# Shaping a minibinder against an Smr domain

A protein surface made of flexible charged side chains, glycine-rich loops and short stretches of strand poses an awkward chemical problem. Its polar groups are already well served by water, and a binder has to repay the cost of displacing it. Here that surface belongs to an Smr domain-containing protein from Chloroflexota, and the binder is a helical miniprotein of 94 residues.

The target sequence, possibly one domain of the protein: MPYQNPQKSNLFKKMSVPNEIHLRRDKVVPAIERLKTYIEDAKNAGMKEIRVIHGRAGSGDMRRAVHELLTVHTEVENFYSAPPAEGGPGATIAVLTISPHS

The starting binder: PSKKEKEKILEEVILDLDDMLGEPPGSKEAKRIRKIILKKAKALEEVLKELGGTSVYAKKAEEIVKRIRKKGELDHEDAEELFKLLEKVAKEAQ

Predicted structure:
Amino acid sequence: MPYQNPQKSNLFKKMSVPNEIHLRRDKVVPAIERLKTYIEDAKNAGMKEIRVIHGRAGSGDMRRAVHELLTVHTEVENFYSAPPAEGGPGATIAVLTISPHS
Amino acid sequence: PSKKEKEKILEEVILDLDDMLGEPPGSKEAKRIRKIILKKAKALEEVLKELGGTSVYAKKAEEIVKRIRKKGELDHEDAEELFKLLEKVAKEAQ
């Protein structure tokens, strides 16, 4: 999609970073790579939390992979399962770190 | 429907339910996905009826699908139950 969602390297990137990322129906490995890029974009846009929509299909493989990434990601302070009104067990809220001091 | 077509119907509805369950109840997006699922409900019921002779989960799922087709409604509670049953049906097919 060349210009409907210009999330990388152009003038509108920081104005168009969404507060959520959708990973359902994706293969796990490419989805995790997309998530890594999204976290960097969200952090650079100054967002303090993000919603990761991963679903529960396939016995939770995507959910597990997302949680594994969020556990070790240096820009993620903590994360928790979304409350039911925000997607429940099919979504995760990740709290991003405050910008480094120096 | 062929075995491949039956598996496709199961997979599509499982993913649609997963999409719906990932949206807030009553949201515009949940309602849109519900309509998509309801359009597939007749085909899904036919698949489940065929599998119900050998799968308790398919039989239970069929009963839910019949109810939602009759009512024309699918709330998150029914979607959750149906999702769990259909994942078990799909696992049995593997």

All structures and binding outcomes here are computed, and none is measured. Each trial makes replacements in the working design, the best so far, and is compared with it.

## Trial 1: G22→P

Binder G22 lies in the loop after helix 1. The starting design has no reliable placement on the target, so its contacts are unknown. With G22→P, predicted affinity worsens. The variant cannot be placed either, so stiffening the loop here appears insufficient on its own.

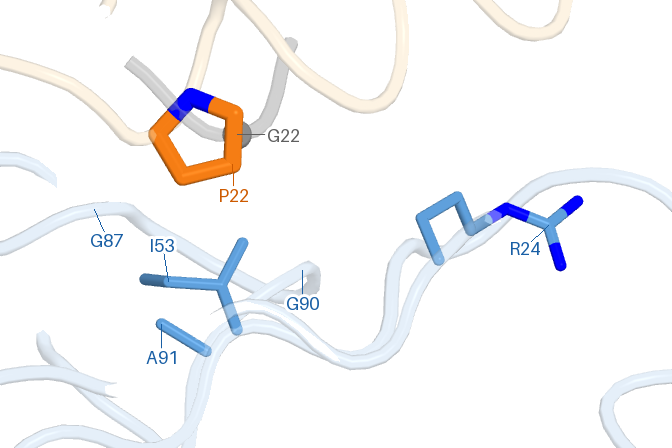
G22→P with target R24, I53, G87, G90 and A91, showing the old residue in gray, the new in orange and the target's in blue. Only one of the repeated predictions is pictured each time, with dashes for its possible hydrogen bonds; the description keeps to bonds found in a majority of the models.

## Trial 2: D19→W and P25→F

Binder D19 in helix 1 and P25 in the loop, neither with known contacts, both become aromatic. For this variant, predicted affinity declines. Its position remains uncertain, leaving no contacts to explain why.

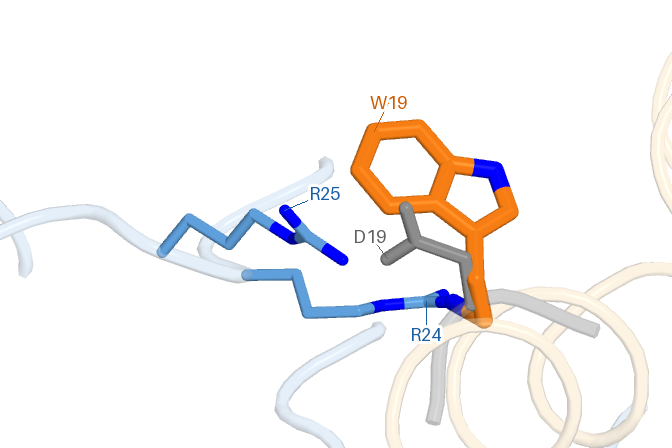
D19→W with target R24 and R25.

## Trial 3: G22→P and E23→S

The proline returns, and its loop neighbour E23, also without known contacts, becomes serine. The pair greatly strengthens predicted binding and gives the new working design.

The binder now settles into a defined position. P22 rests against target I53, G87, G90 and A91, while S23 hydrogen-bonds to target E20 and H22. Proline's nonpolar ring plausibly suits this patch of isoleucine and small residues, and serine supplies a hydroxyl where glutamate might repel E20. Proline alone did not help, so the serine matters, but it is never tried without the proline.

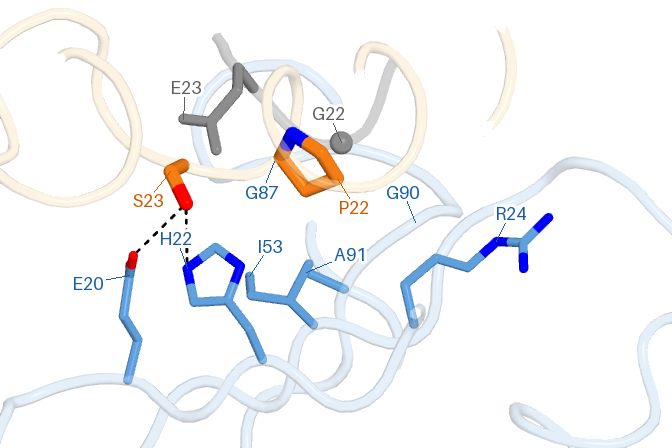
G22→P and E23→S with target E20, H22, R24, I53, G87, G90 and A91.

## Trial 4: D19→E and E29→P

Binder D19 hydrogen-bonds to target H22, lies against H22 and R24, and forms a salt bridge with R25. Binder E29, in helix 2, also touches H22. After these replacements, computed affinity is lower.

E19 keeps the hydrogen bond and salt bridge but loses R24. P29 still touches H22, and the binder's P22 backbone gains a hydrogen bond to target R51. The longer acid may fit less snugly, or proline may disturb helix 2.

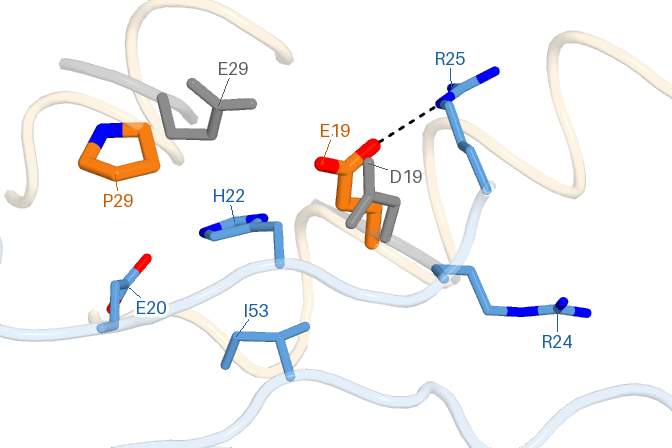
D19→E and E29→P with target E20, H22, R24, R25 and I53.

## Trial 5: D18→E and P22→E

Binder D18, in helix 1, nestles among target R24, G55, R56 and A57. It pairs with the charge of R24 and hydrogen-bonds to the backbone of R56 and A57. Binder P22 covers the target's I53 patch. With both changed to glutamate, predicted affinity worsens sharply.

The binder no longer has a dependable position. Backbone hydrogen bonds demand precise geometry, which an extra methylene could spoil, and a charge probably suits the I53 patch poorly. Either could be responsible.

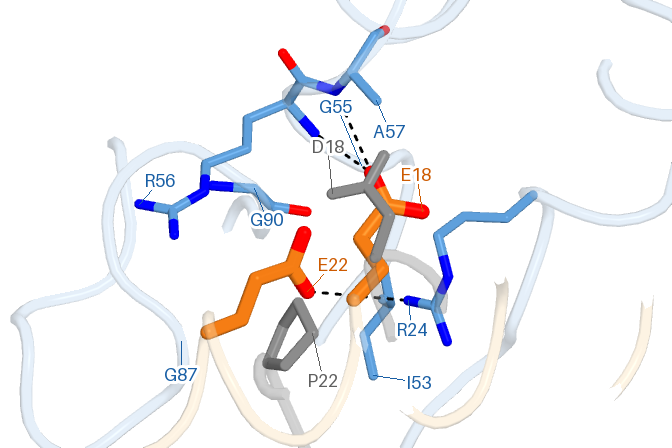
D18→E and P22→E with target R24, I53, G55, R56, A57, G87 and G90.

## Trial 6: E80→D

Binder E80 reaches from helix 4 to form a salt bridge with target R56. For the E80→D variant, modelled affinity declines. D80 only grazes R56, although the binder's P22 backbone gains its bond to target R51. Since the charge is unchanged, the likely problem is aspartate's shorter reach.

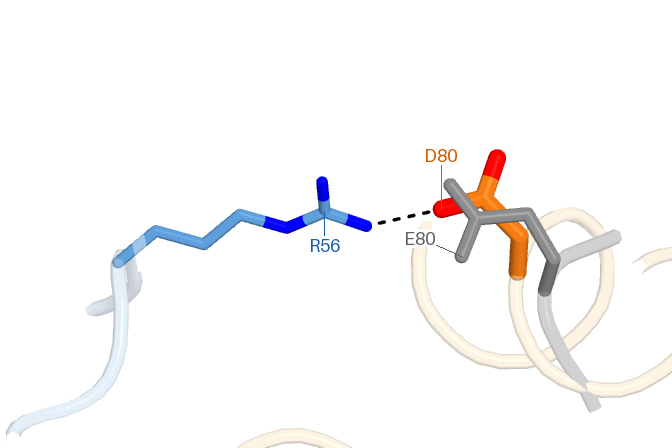
E80→D with target R56.

## Trial 7: S23→Q and E29→L

Binder S23 hydrogen-bonds to target E20 and H22, and binder E29 leans on that same histidine. These replacements greatly weaken predicted binding, and the binder's placement becomes uncertain. Glutamine may be too long to reproduce serine's bonds, though the leucine could contribute too.

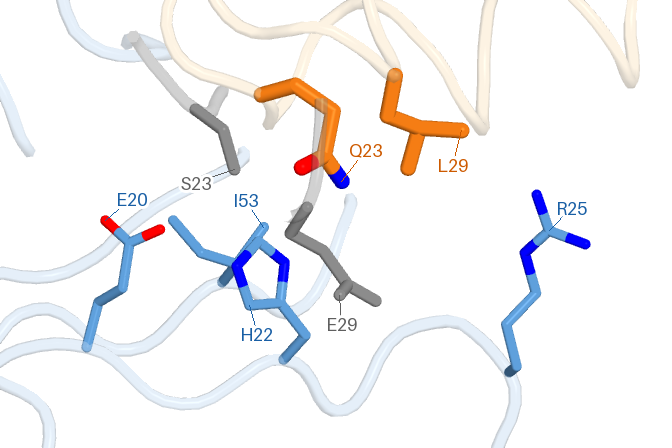
S23→Q and E29→L with target E20, H22, R25 and I53.

## Trial 8: K8→E and M20→F

Binder K8 and M20, both in helix 1, make no lasting contact with the target. After the two replacements, predicted affinity is lower. Neither new residue engages the target, yet binder S23 loses its bonds to target E20 and H22. One possibility is that the bulky phenylalanine shifts the nearby loop.

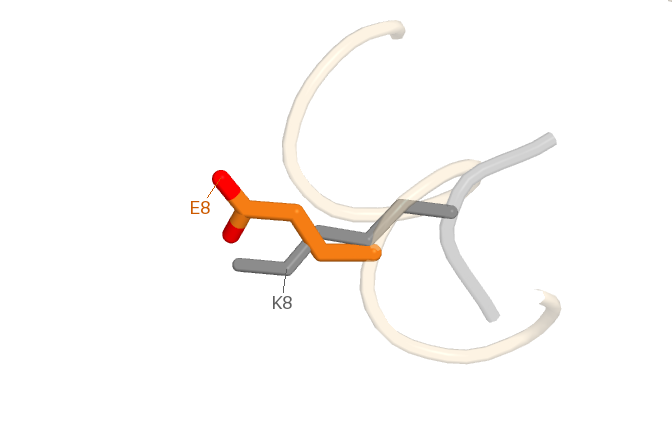
K8→E, with no target residue near enough to draw.

## Trial 9: P22→E and S23→Q

Binder P22 sits on the target's I53 patch, and S23 bonds to target E20 and H22. With both replaced, computed affinity worsens greatly, and no well-defined complex emerges. Each replacement has already featured in a large loss, which suggests that this loop needs compact residues, although neither is tested alone.

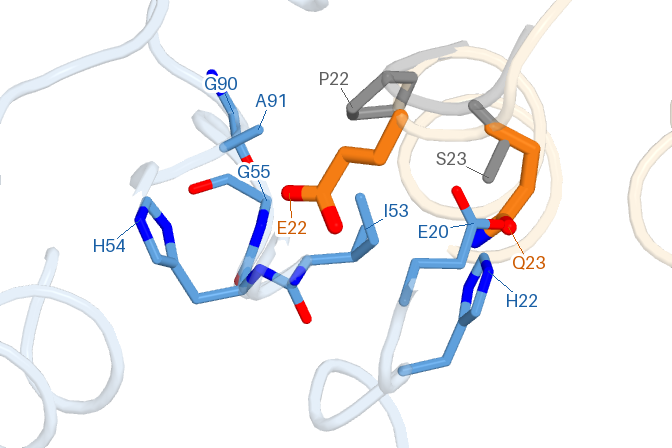
P22→E and S23→Q, overlaid on the earlier design's pose, with target E20, H22, I53, H54, G55, G90 and A91.

## Trial 10: D18→G and E80→G

Binder D18 holds target R24 and the backbone of R56 and A57, while binder E80 pairs with the R56 side chain. For the double glycine variant, predicted affinity declines steeply. The binder cannot be reliably placed. Losing both carboxylates is a likely cause, and glycine may also loosen the helices.

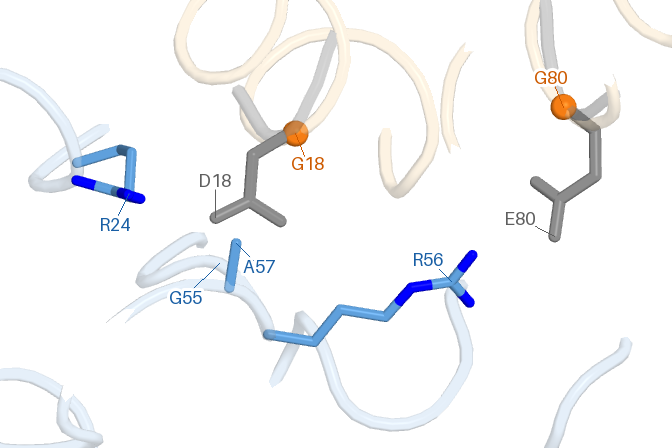
D18→G and E80→G, overlaid on the earlier design's pose, with target R24, G55, R56 and A57.

## Trial 11: L15→V

Binder L15, in helix 1, lies against target R24. L15→V strengthens predicted binding and is carried forward.

V15 touches both R24 and R25. Arginine has a hydrocarbon stem beneath its charged tip, and compact valine may fit these neighbours better. The bond from the binder's P22 backbone to target R51 also appears, but it accompanied losses in trials 4 and 6, so it is a weak explanation.

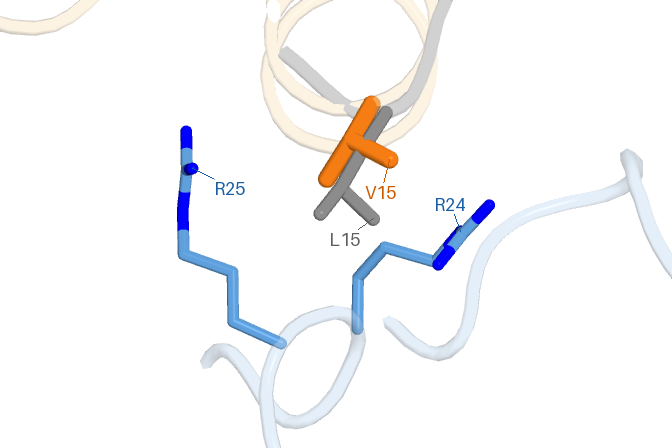
L15→V with target R24 and R25.

## Trial 12: D16→Y and K84→V

Binder D16, in helix 1, forms a salt bridge with target R25, while K84 in helix 4 has no consistent target partner. After these replacements, predicted affinity is higher, and both join the working design.

Y16 lies against R25, and V84 brushes target R56. Binder P22 gives up its bond to target R51 and its contact with A91. An aromatic face on arginine may be worth more than an exposed salt bridge, or removing lysine may ease repulsion near R56. The trial cannot separate the two.

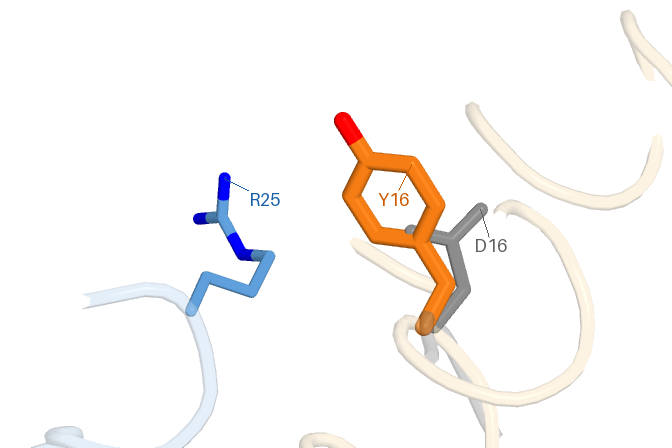
D16→Y with target R25.

## Trial 13: I36→E

Binder I36, in helix 2, has no regular contact with the target. With I36→E, predicted affinity is roughly maintained. E36 also stays out of the interface, and the replacement is not kept.

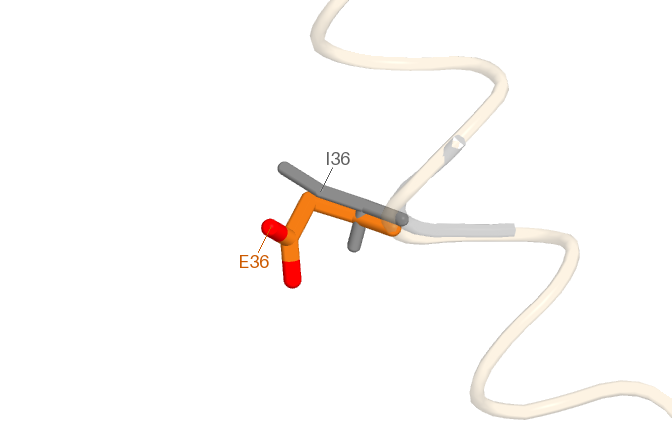
I36→E, with no target residue within drawing range.

## Trial 14: E12→Y

Binder E12 sits in helix 1 without a stable target partner. For the E12→Y variant, computed affinity holds about steady, and the working design stands. Unlike Y16 a turn away, this tyrosine finds no lasting contact, which probably explains the lack of effect.

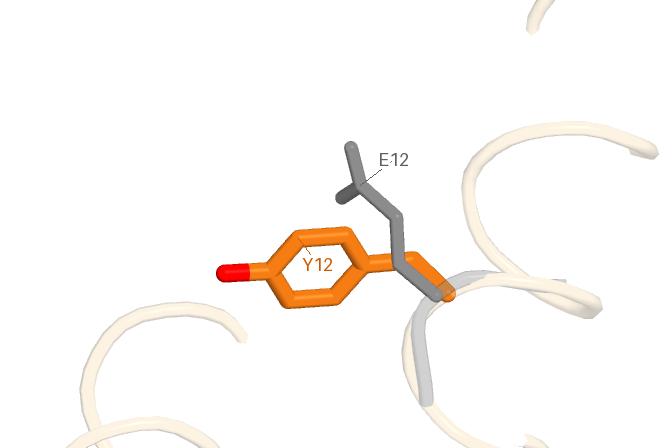
E12→Y, with no target residue close enough to show.

## Trial 15: E7→L and A61→G

Binder E7 in helix 1 and A61 in helix 3 both lie outside the interface. Replacing them greatly weakens predicted binding. The new residues remain outside it, but binder P24 loses contact with target R51, and binder E29 with target H22, even as the P22 bond to R51 returns. The effect looks indirect, perhaps through glycine destabilizing helix 3 or leucine altering how the helices pack.

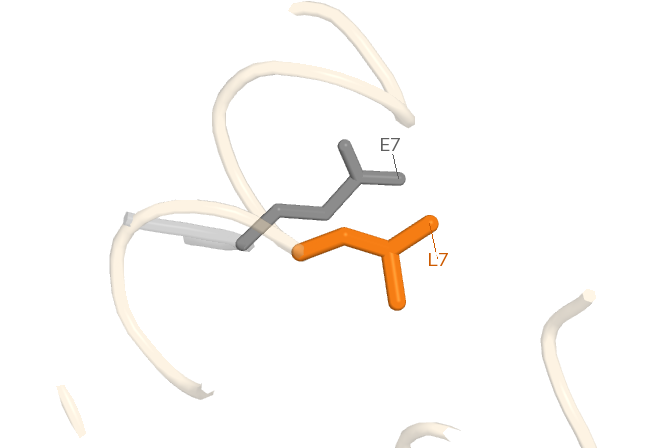
E7→L, with no target residue near enough to draw.

## Trial 16: D18→N and P24→I

Binder D18 pairs with target R24 and bonds to the backbone of R56 and A57, while P24 in the binder's loop rests on target R51. After these replacements, predicted affinity is much lower, and the binding position is no longer clear. Asparagine keeps aspartate's size but lacks its charge, which may be decisive. Losing proline's restraint on the loop could also be the cause.

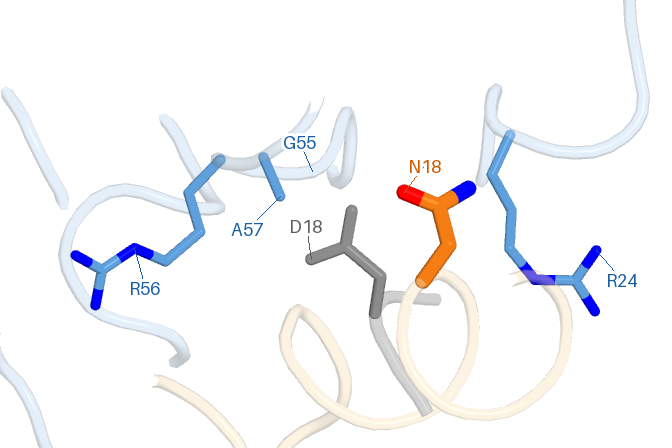
D18→N with target R24, G55, R56 and A57.

## Trial 17: R34→A and A93→L

Binder R34 in helix 2 and A93 in helix 4 make no sustained target contact. With both replaced, modelled affinity is about maintained. The new residues also lack target partners, and neither is carried forward.

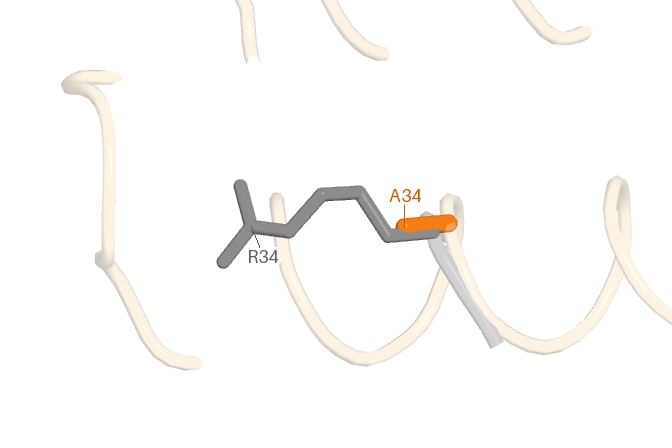
R34→A, with no target residue within drawing range.

## Trial 18: I36→E and A93→L

Binder I36 and A93, both outside the interface, now change together. For this variant, predicted affinity declines sharply. Neither new residue engages the target, so contacts do not explain the loss. Both were tolerated in earlier trials, and perhaps their combined burden on the fold is too great.

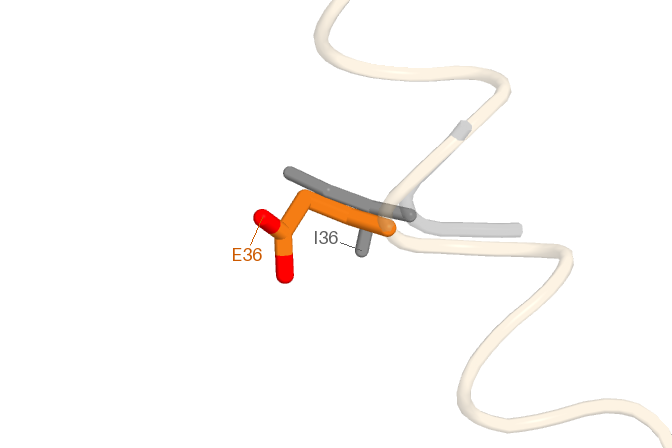
I36→E, with no target residue close enough to show.

## The resulting design

The best design overall comes from trial 12 and carries L15→V, D16→Y, G22→P, E23→S and K84→V. It is predicted to bind far better than the start, with a confidently modelled interface.

Its sequence: PSKKEKEKILEEVIVYLDDMLPSPPGSKEAKRIRKIILKKAKALEEVLKELGGTSVYAKKAEEIVKRIRKKGELDHEDAEELFVLLEKVAKEAQ

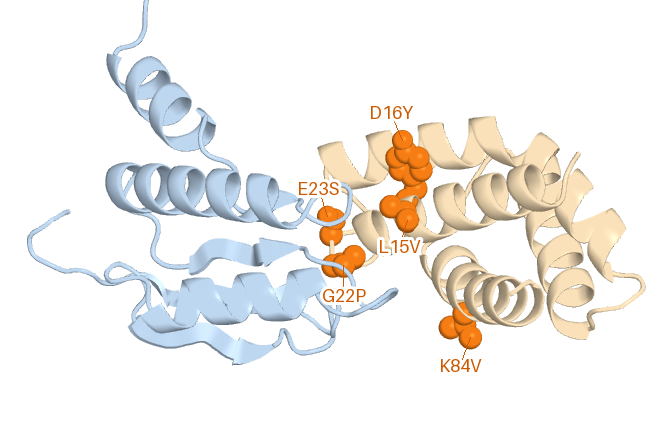
The final complex, with the target pale blue, the binder pale orange and side chains that differ from the start as orange spheres.

## What this target wants from a binder

The predictions favor acids of suitable length facing the target's arginines. Binder D18 meets R24 and the backbone of R56 and A57, D19 meets H22 and R25, and the longer E80 reaches R56. Nonpolar and aromatic side chains surround these charges: binder V15 on R24 and R25, Y16 on R25, and the untested F83 on R56 and A57.

They also favor a compact binder loop, with P22 on target I53, G87 and G90, the small hydroxyl of S23 bonding to target E20 and H22, and P24 on target R51. Binder E29 adds a contact with H22.

The predictions argue against shortening E80 and, on the evidence of paired replacements, against resizing or neutralizing D18, enlarging D19, or putting long polar side chains at binder positions 22 and 23. They also call for care away from the interface, where replacements tolerated in separate variants can together cause a large loss of predicted affinity.